A tryptophan sits in the middle of this site on the YozE SAM-like domain-containing protein from Lysinibacillus, flanked by a tyrosine, acidic side chains and the ends of short helices. The binder is a 64-residue minibinder whose two helices and connecting loop face this surface. No binding measurements enter this account; every structure and outcome is a prediction.

Target sequence: MTFKQWLKQYVNDDSPIGDLARDNELDPYFPNTNSYNKMYDYLLSQNASYLCLQSFEKAWHLYKNGGIKMSFKNWLVNSSDYSKYGWLTVDIENDKTFPNTNNYFEMFNYLVKNNAGEMSKRLFKEAWEEYNN

Starting binder: SNEEILKDLQAQFKALKQYLAKVKKALGGPYQVMDEKYQPDLDRLQYLQSEIKKYRRIVAKERQ

Predicted starting complex, target first:
Amino acid sequence: MTFKQWLKQYVNDDSPIGDLARDNELDPYFPNTNSYNKMYDYLLSQNASYLCLQSFEKAWHLYKNGGIKMSFKNWLVNSSDYSKYGWLTVDIENDKTFPNTNNYFEMFNYLVKNNAGEMSKRLFKEAWEEYNN
Amino acid sequence: SNEEILKDLQAQFKALKQYLAKVKKALGGPYQVMDEKYQPDLDRLQYLQSEIKKYRRIVAKERQ
């Protein structure tokens, strides 16, 4: 099942992925391929908006994971820039032992066990809220 | 060329990340309060990430 075929299930979803799915149904030239680069380059060639490109990135990640939500660790490293979560993003990116789970208490207790400062703990709570919203 | 600029930005970004990893190790590991003297390094990470995103879009348009 290609990304284009999989995306059809969202055509009635009131969401950015739904908007992408509806636009895709109207576009017979959108690549029917599982090449991320070909699909991304096609969207760029059509002057896709920043929001459209964001929606594509999220939908592609969901498709690649069989509809499984990206973990908090992977989301933070891949979807947030350094301006929002600063040194927390740097630290988690370089920490192979940071829990790759969606268990808030396991991750928070890990930070406590590693003597995380109050800034790191506060930023973690803020990032966790964004990840779940 | 824009592709050469992109590759140079990516090299600078990788080098800065490697340097900061060594700094963090020397400062006692992750998740600690960072001295304000390191804020320019964080600002440079942000700058390089933004420039890389910009040049990826430019290079992609040139390839179509």

Residues numbered up to 64 below are the binder's, and all higher numbers, including that tryptophan, Trp87, are the target's. Each round is compared with the parent sequence, the best design so far.

## Round 1

K17S/Y31L replaces Lys17, which forms a salt bridge with Glu93, and loop residue Tyr31, which nestles among Leu88, Ile92, Leu111 and Ala116 and hydrogen-bonds to Asp95. The variant ranks far lower and cannot be placed reliably. Leucine lacks tyrosine's reach and hydroxyl, and serine cannot keep the salt bridge; either loss may matter.

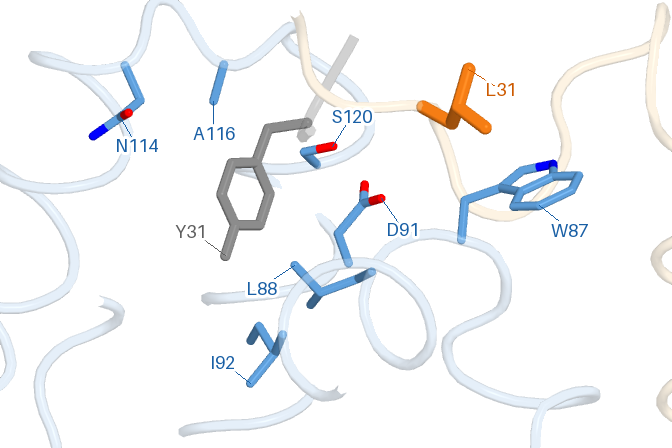
Y31L overlaid on the parent pose near Leu88, Asp91 and Ile92, with the old side chain gray, the new one orange and target residues blue. These views use one predicted model apiece and draw its polar contacts as dashes; the discussion ignores those that don't recur across predictions.

## Round 2

A21E/Y31K/L42F alters Ala21, which grazes Asn94, along with Tyr31 and the second helix's Leu42, which rests on Gly86 and Trp87. It ranks lower, with an uncertain pose. Lysine's charge plausibly suits the largely nonpolar Tyr31 pocket poorly.

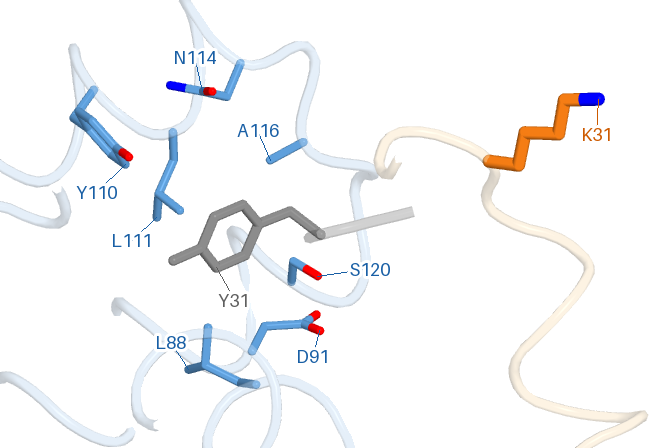
Y31K overlaid on the parent pose near Leu88, Tyr110 and Leu111.

## Round 3

In the first helix, F13Y/A21L adds a hydroxyl to the ring lying against Tyr82 and enlarges the residue near Asn94. The result ranks lower. No dependable pose emerges to show why.

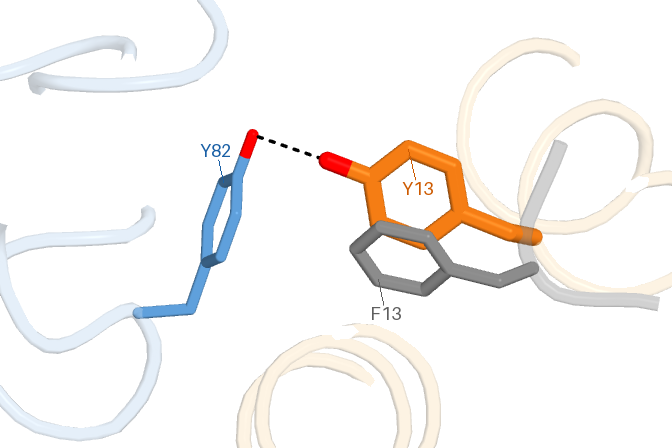
F13Y beside the target's Tyr82.

## Round 4

Q49F/K61A changes two second-helix residues: Gln49 leans on Tyr82, while Lys61 has no lasting contact. The ranking hardly moves, and the parent stays. Phe49 lies against Ser79 and Ser80, apparently trading one modest contact for another, and Gln32 loses its bond to the Asn114 backbone.

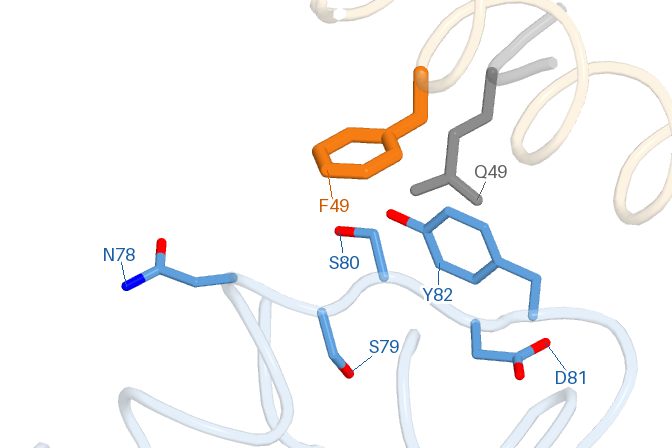
Q49F near Ser79, Ser80 and Tyr82.

## Round 5

L20E/L45I/K53L replaces the leucines touching Trp87 and Tyr82, respectively, and a lysine with no steady partner. This design ranks far lower, and its placement is unresolved. A carboxylate against the tryptophan ring could be costly, as could isoleucine's branching within a helix.

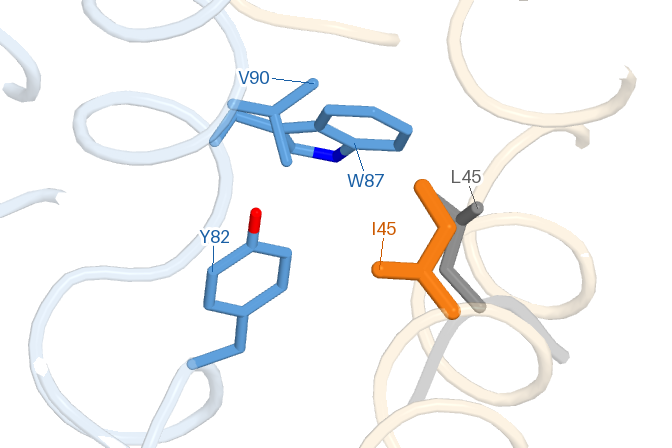
L45I with Tyr82, Trp87 and Val90.

## Round 6

P30L/Y38F/L45F involves Pro30 against Asp91, Tyr38 against Trp87 and Leu45 against Tyr82. Again the variant ranks far lower, without a trustworthy pose. Losing proline may loosen the loop, though the other changes could equally be responsible.

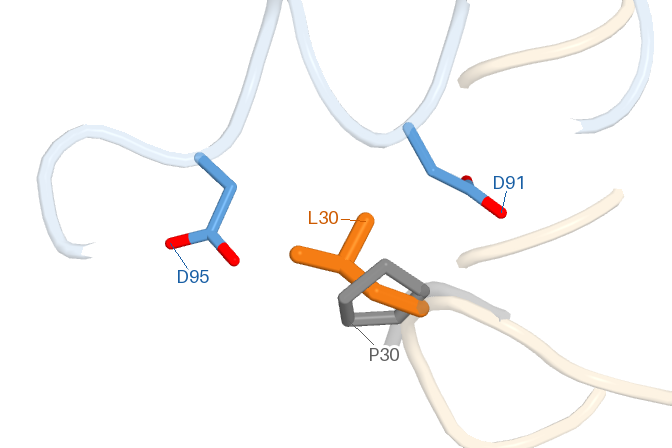
P30L near Asp91 and Asp95.

## Round 7

K24Y/Q49R exchanges the first-helix lysine that pairs with Asp91 and the glutamine beside Tyr82. The pair ranks higher and becomes the parent sequence.

The binder shifts, with Tyr24 covering Trp87, Val90 and Asp91. Arg49 hydrogen-bonds to Tyr82 and the backbone of Val77, Asn78 and Ser80. Carbonyls exposed at the end of a helix are natural partners for arginine, so this bonding and the new nonpolar contact may both contribute.

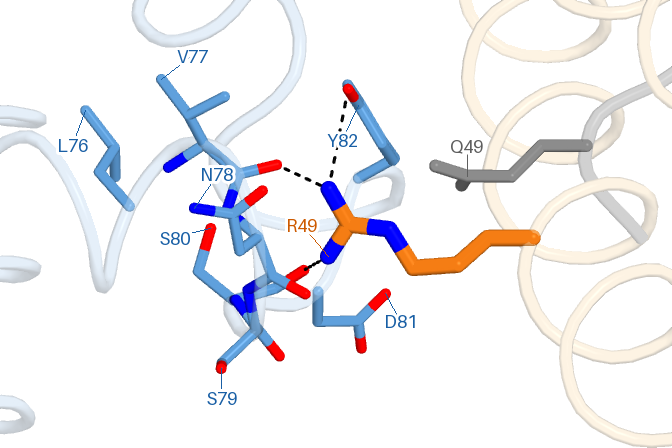
Q49R with Val77, Asn78, Ser80 and Tyr82.

## Round 8

A21R/L27E/Q46S changes Ala21, at the fringe of Val90 and Asn94; Leu27, on Trp87; and Gln46, which touches Asp81 and bonds to the Tyr82 backbone. It ranks about level and is not kept. Arg21 bonds to Asn94 and Ser46 to Asp81, but positions 24 and 27 both leave Trp87, so gains and losses may cancel.

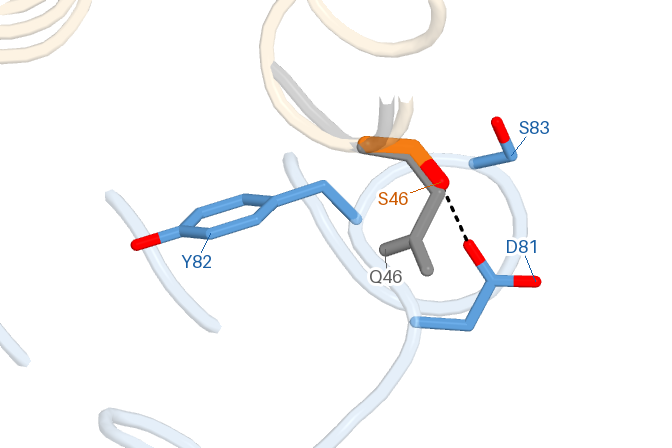
Q46S near Asp81, Tyr82 and Ser83, with the old binder overlaid on the new pose.

## Round 9

M34I/R49Y replaces a loop methionine touching Trp87 and the arginine bonded to the target's backbone. The design ranks far lower and has no clear pose. Tyrosine cannot reproduce arginine's spread of hydrogen bonds, although Ile34 may share the blame.

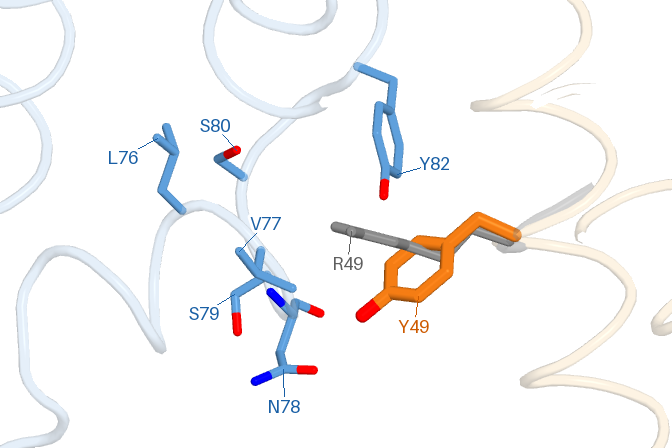
R49Y overlaid on the parent pose near Val77, Asn78 and Ser80.

## Round 10

Y24M/Q46D swaps the ring over Trp87, Val90 and Asp91 and the glutamine beside Asp81 and Tyr82. Ranking higher, this version takes over as parent. Met24 retains contact with Trp87 and Val90. Asp46 bonds to Ser83 and the backbone of Tyr82 and Ser83. A carboxylate suits the free amides at the start of a helix, perhaps enough to outweigh repulsion from nearby Asp81.

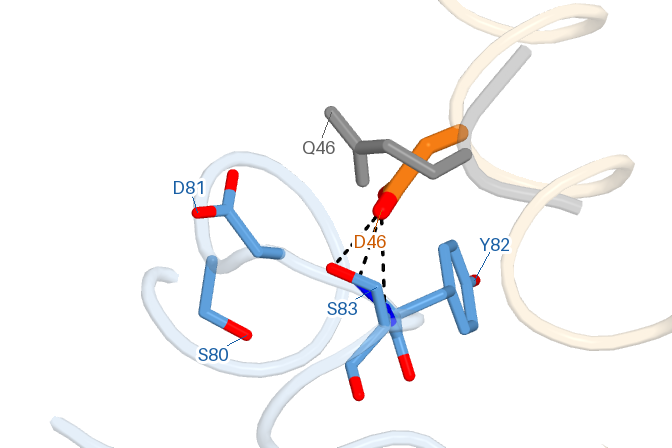
Q46D with Asp81, Tyr82 and Ser83.

## Round 11

M34E/Q39N/L42F alters Met34, which touches Trp87, Met119 and Leu123; Gln39, bonded to the Ser83 backbone; and Leu42, on Gly86 and Trp87. The combination ranks far higher and is carried forward.

Glu34 bonds to the backbone of Glu118, Met119 and Ser120 and to the Ser120 side chain, apparently capping another helix start. Phe42 extends its contacts to Tyr82 and Val90, Leu20 and Val23 meet Trp87, and Asn39 only brushes it. Both the cap and the fuller packing could help. L42F also appeared in the lower-ranking round 2, so it does not guarantee a gain.

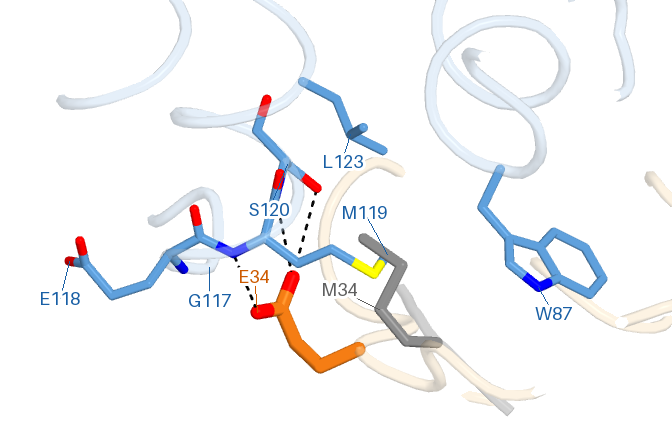
M34E with Glu118, Met119 and Ser120.

## Round 12

D35I/D46S replaces a loop aspartate that skims Trp87 and Met119, and the aspartate bonded to Tyr82 and Ser83. The outcome is a far lower rank. Ile35 remains peripheral, while Ser46 bonds to Asp81 and Tyr82 but loses Ser83. Serine was tolerated in place of glutamine in round 8, so the cost may lie in surrendering aspartate's extra bonds, or in an effect of Ile35 on the loop.

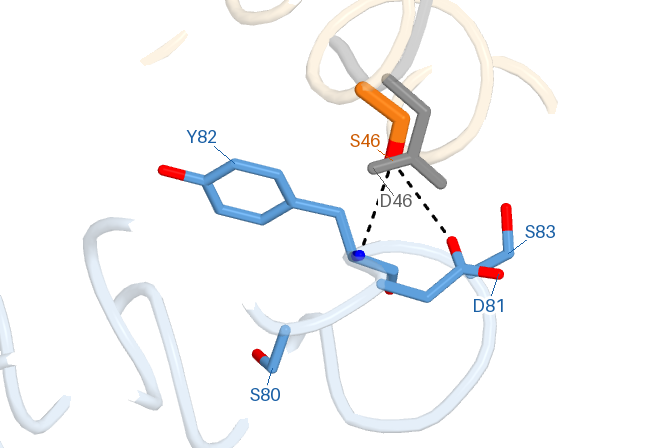
D46S with Asp81, Tyr82 and Ser83.

## Round 13

F13L/E34H changes the ring against Tyr82 and the capping glutamate. This variant ranks far lower. Leu13 loses steady contact, His34 merely grazes Trp87, and the binder's Glu36 loses its salt bridge to Arg122. Weakening both ends of the interface probably explains the drop.

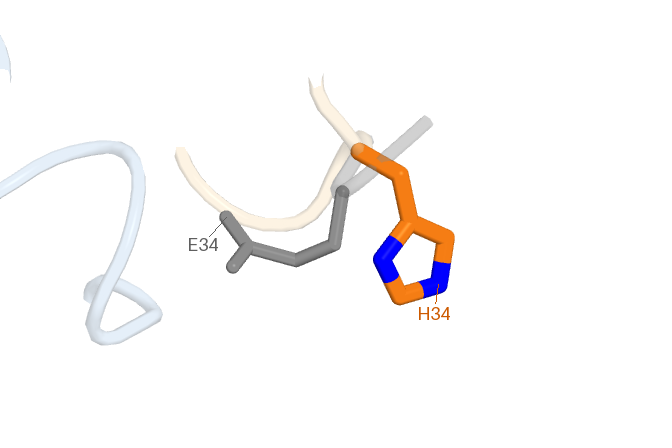
E34H, with the old binder overlaid on the new pose and no target residue close enough to draw.

## Round 14

P30D/N39Q/F42Y acts on Pro30 beside Asp91, Asn39 at the edge of Trp87, and Phe42 among Tyr82, Gly86, Trp87 and Val90. It ranks far lower, with no reliable placement. Asp30 could repel Asp91, and a hydroxyl at 42 may not fit.

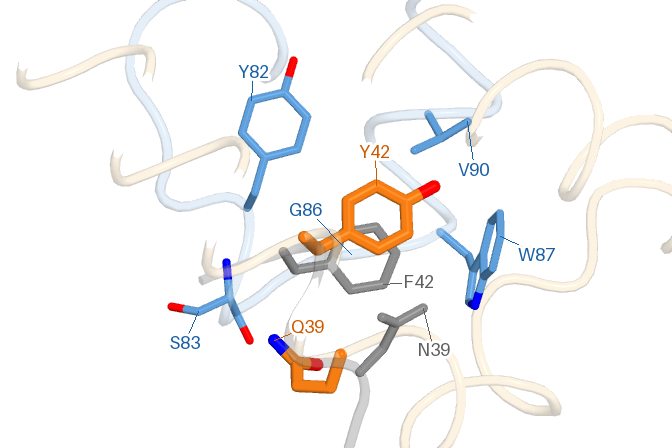
F42Y and N39Q overlaid on the parent pose near Tyr82, Gly86, Trp87 and Val90.

## Round 15

Y31V/L45I shrinks the pocket-filling tyrosine and reshapes the leucine on Tyr82. The design ranks far lower. Ile45 still touches Tyr82, but Val31 lies against Trp87, leaving the pocket and the Asp95 bond behind. That loss is the likelier cause, consistent with the other Tyr31 replacements.

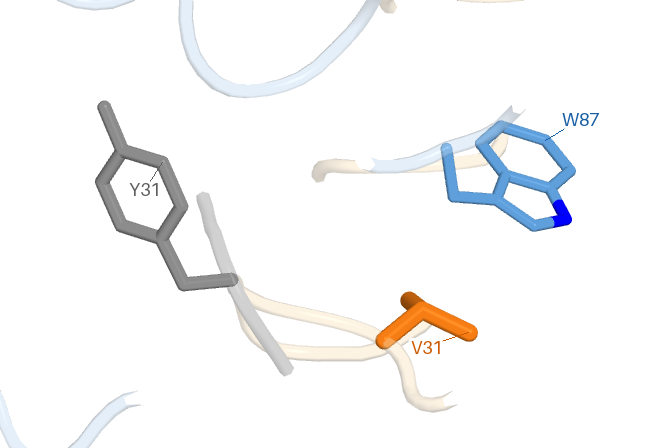
Y31V beside Trp87, with the old binder overlaid on the new pose.

## Round 16

P30K/E34Y/E36Y replaces three loop residues: Pro30 by Asp91, the capping Glu34, and Glu36, which touches Met119 and pairs with Arg122. The trio ranks far lower. Lys30 gains a salt bridge with Asp95 and Tyr36 contacts Met119 and Leu123, but Tyr34 scarcely reaches Met119. The new contacts seem not to repay the loss of both glutamates.

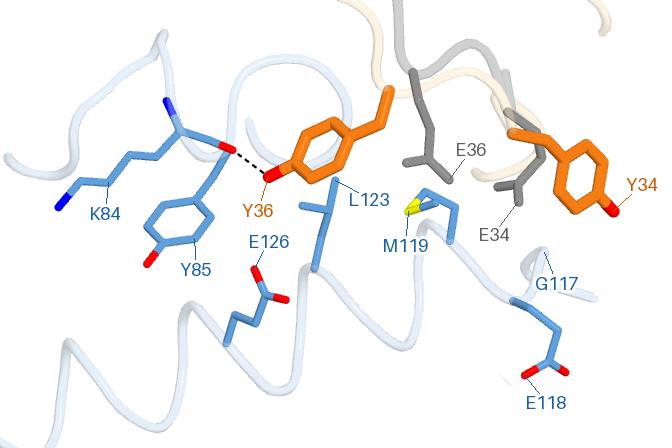
E34Y and E36Y near Glu118, Met119 and Leu123.

## Round 17

P30V/E34L puts aliphatic side chains in place of the proline on Asp91 and the capping glutamate. It too ranks far lower. Val30 keeps the Asp91 contact, whereas leucine's side chain cannot accept hydrogen bonds and only skims Met119. The missing cap is the probable cause, though the Glu36 salt bridge also disappears.

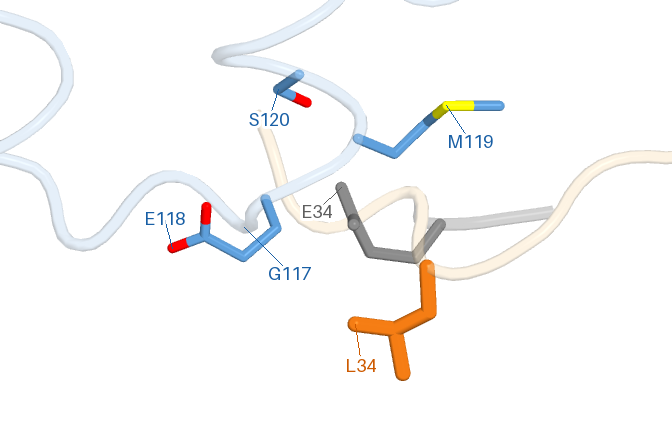
E34L near Gly117, Glu118, Met119 and Ser120.

## What the predictions favor

The best design comes from round 11. It carries K24M/M34E/Q39N/L42F/Q46D/Q49R, has a confidently predicted interface and ranks far higher than the start.

Final binder: SNEEILKDLQAQFKALKQYLAKVMKALGGPYQVEDEKYNPDFDRLDYLRSEIKKYRRIVAKERQ

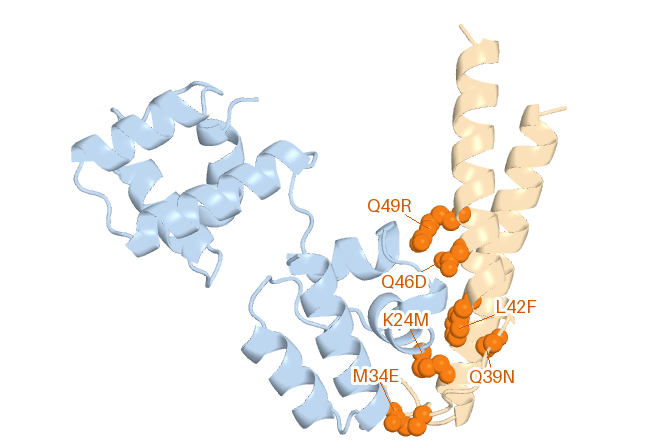
The final complex, with the target pale blue, the binder pale orange and side chains that differ from the start as orange spheres.

Since changes always came in groups, individual preferences are inferences. The predictions favor a nonpolar center, with Leu20, Val23, Met24 and Phe42 around the target's Trp87, Phe13 and Leu45 against Tyr82, and Tyr31 filling the pocket by Leu88 and Leu111 while bonding to Asp95.

Around that center, they favor charged side chains matched to the target's helix ends: glutamate at 34 and aspartate at 46 for exposed amides, and arginine at 49 for exposed carbonyls. Lys17 and Glu36 add salt bridges to Glu93 and Arg122.

The changes to avoid are those that empty the Tyr31 pocket, trade the carboxylates at 34 or 46 for neutral side chains, or put charge at position 20. Phe13, Pro30 and Leu45 are also best retained, since every variant replacing one of them ranks lower.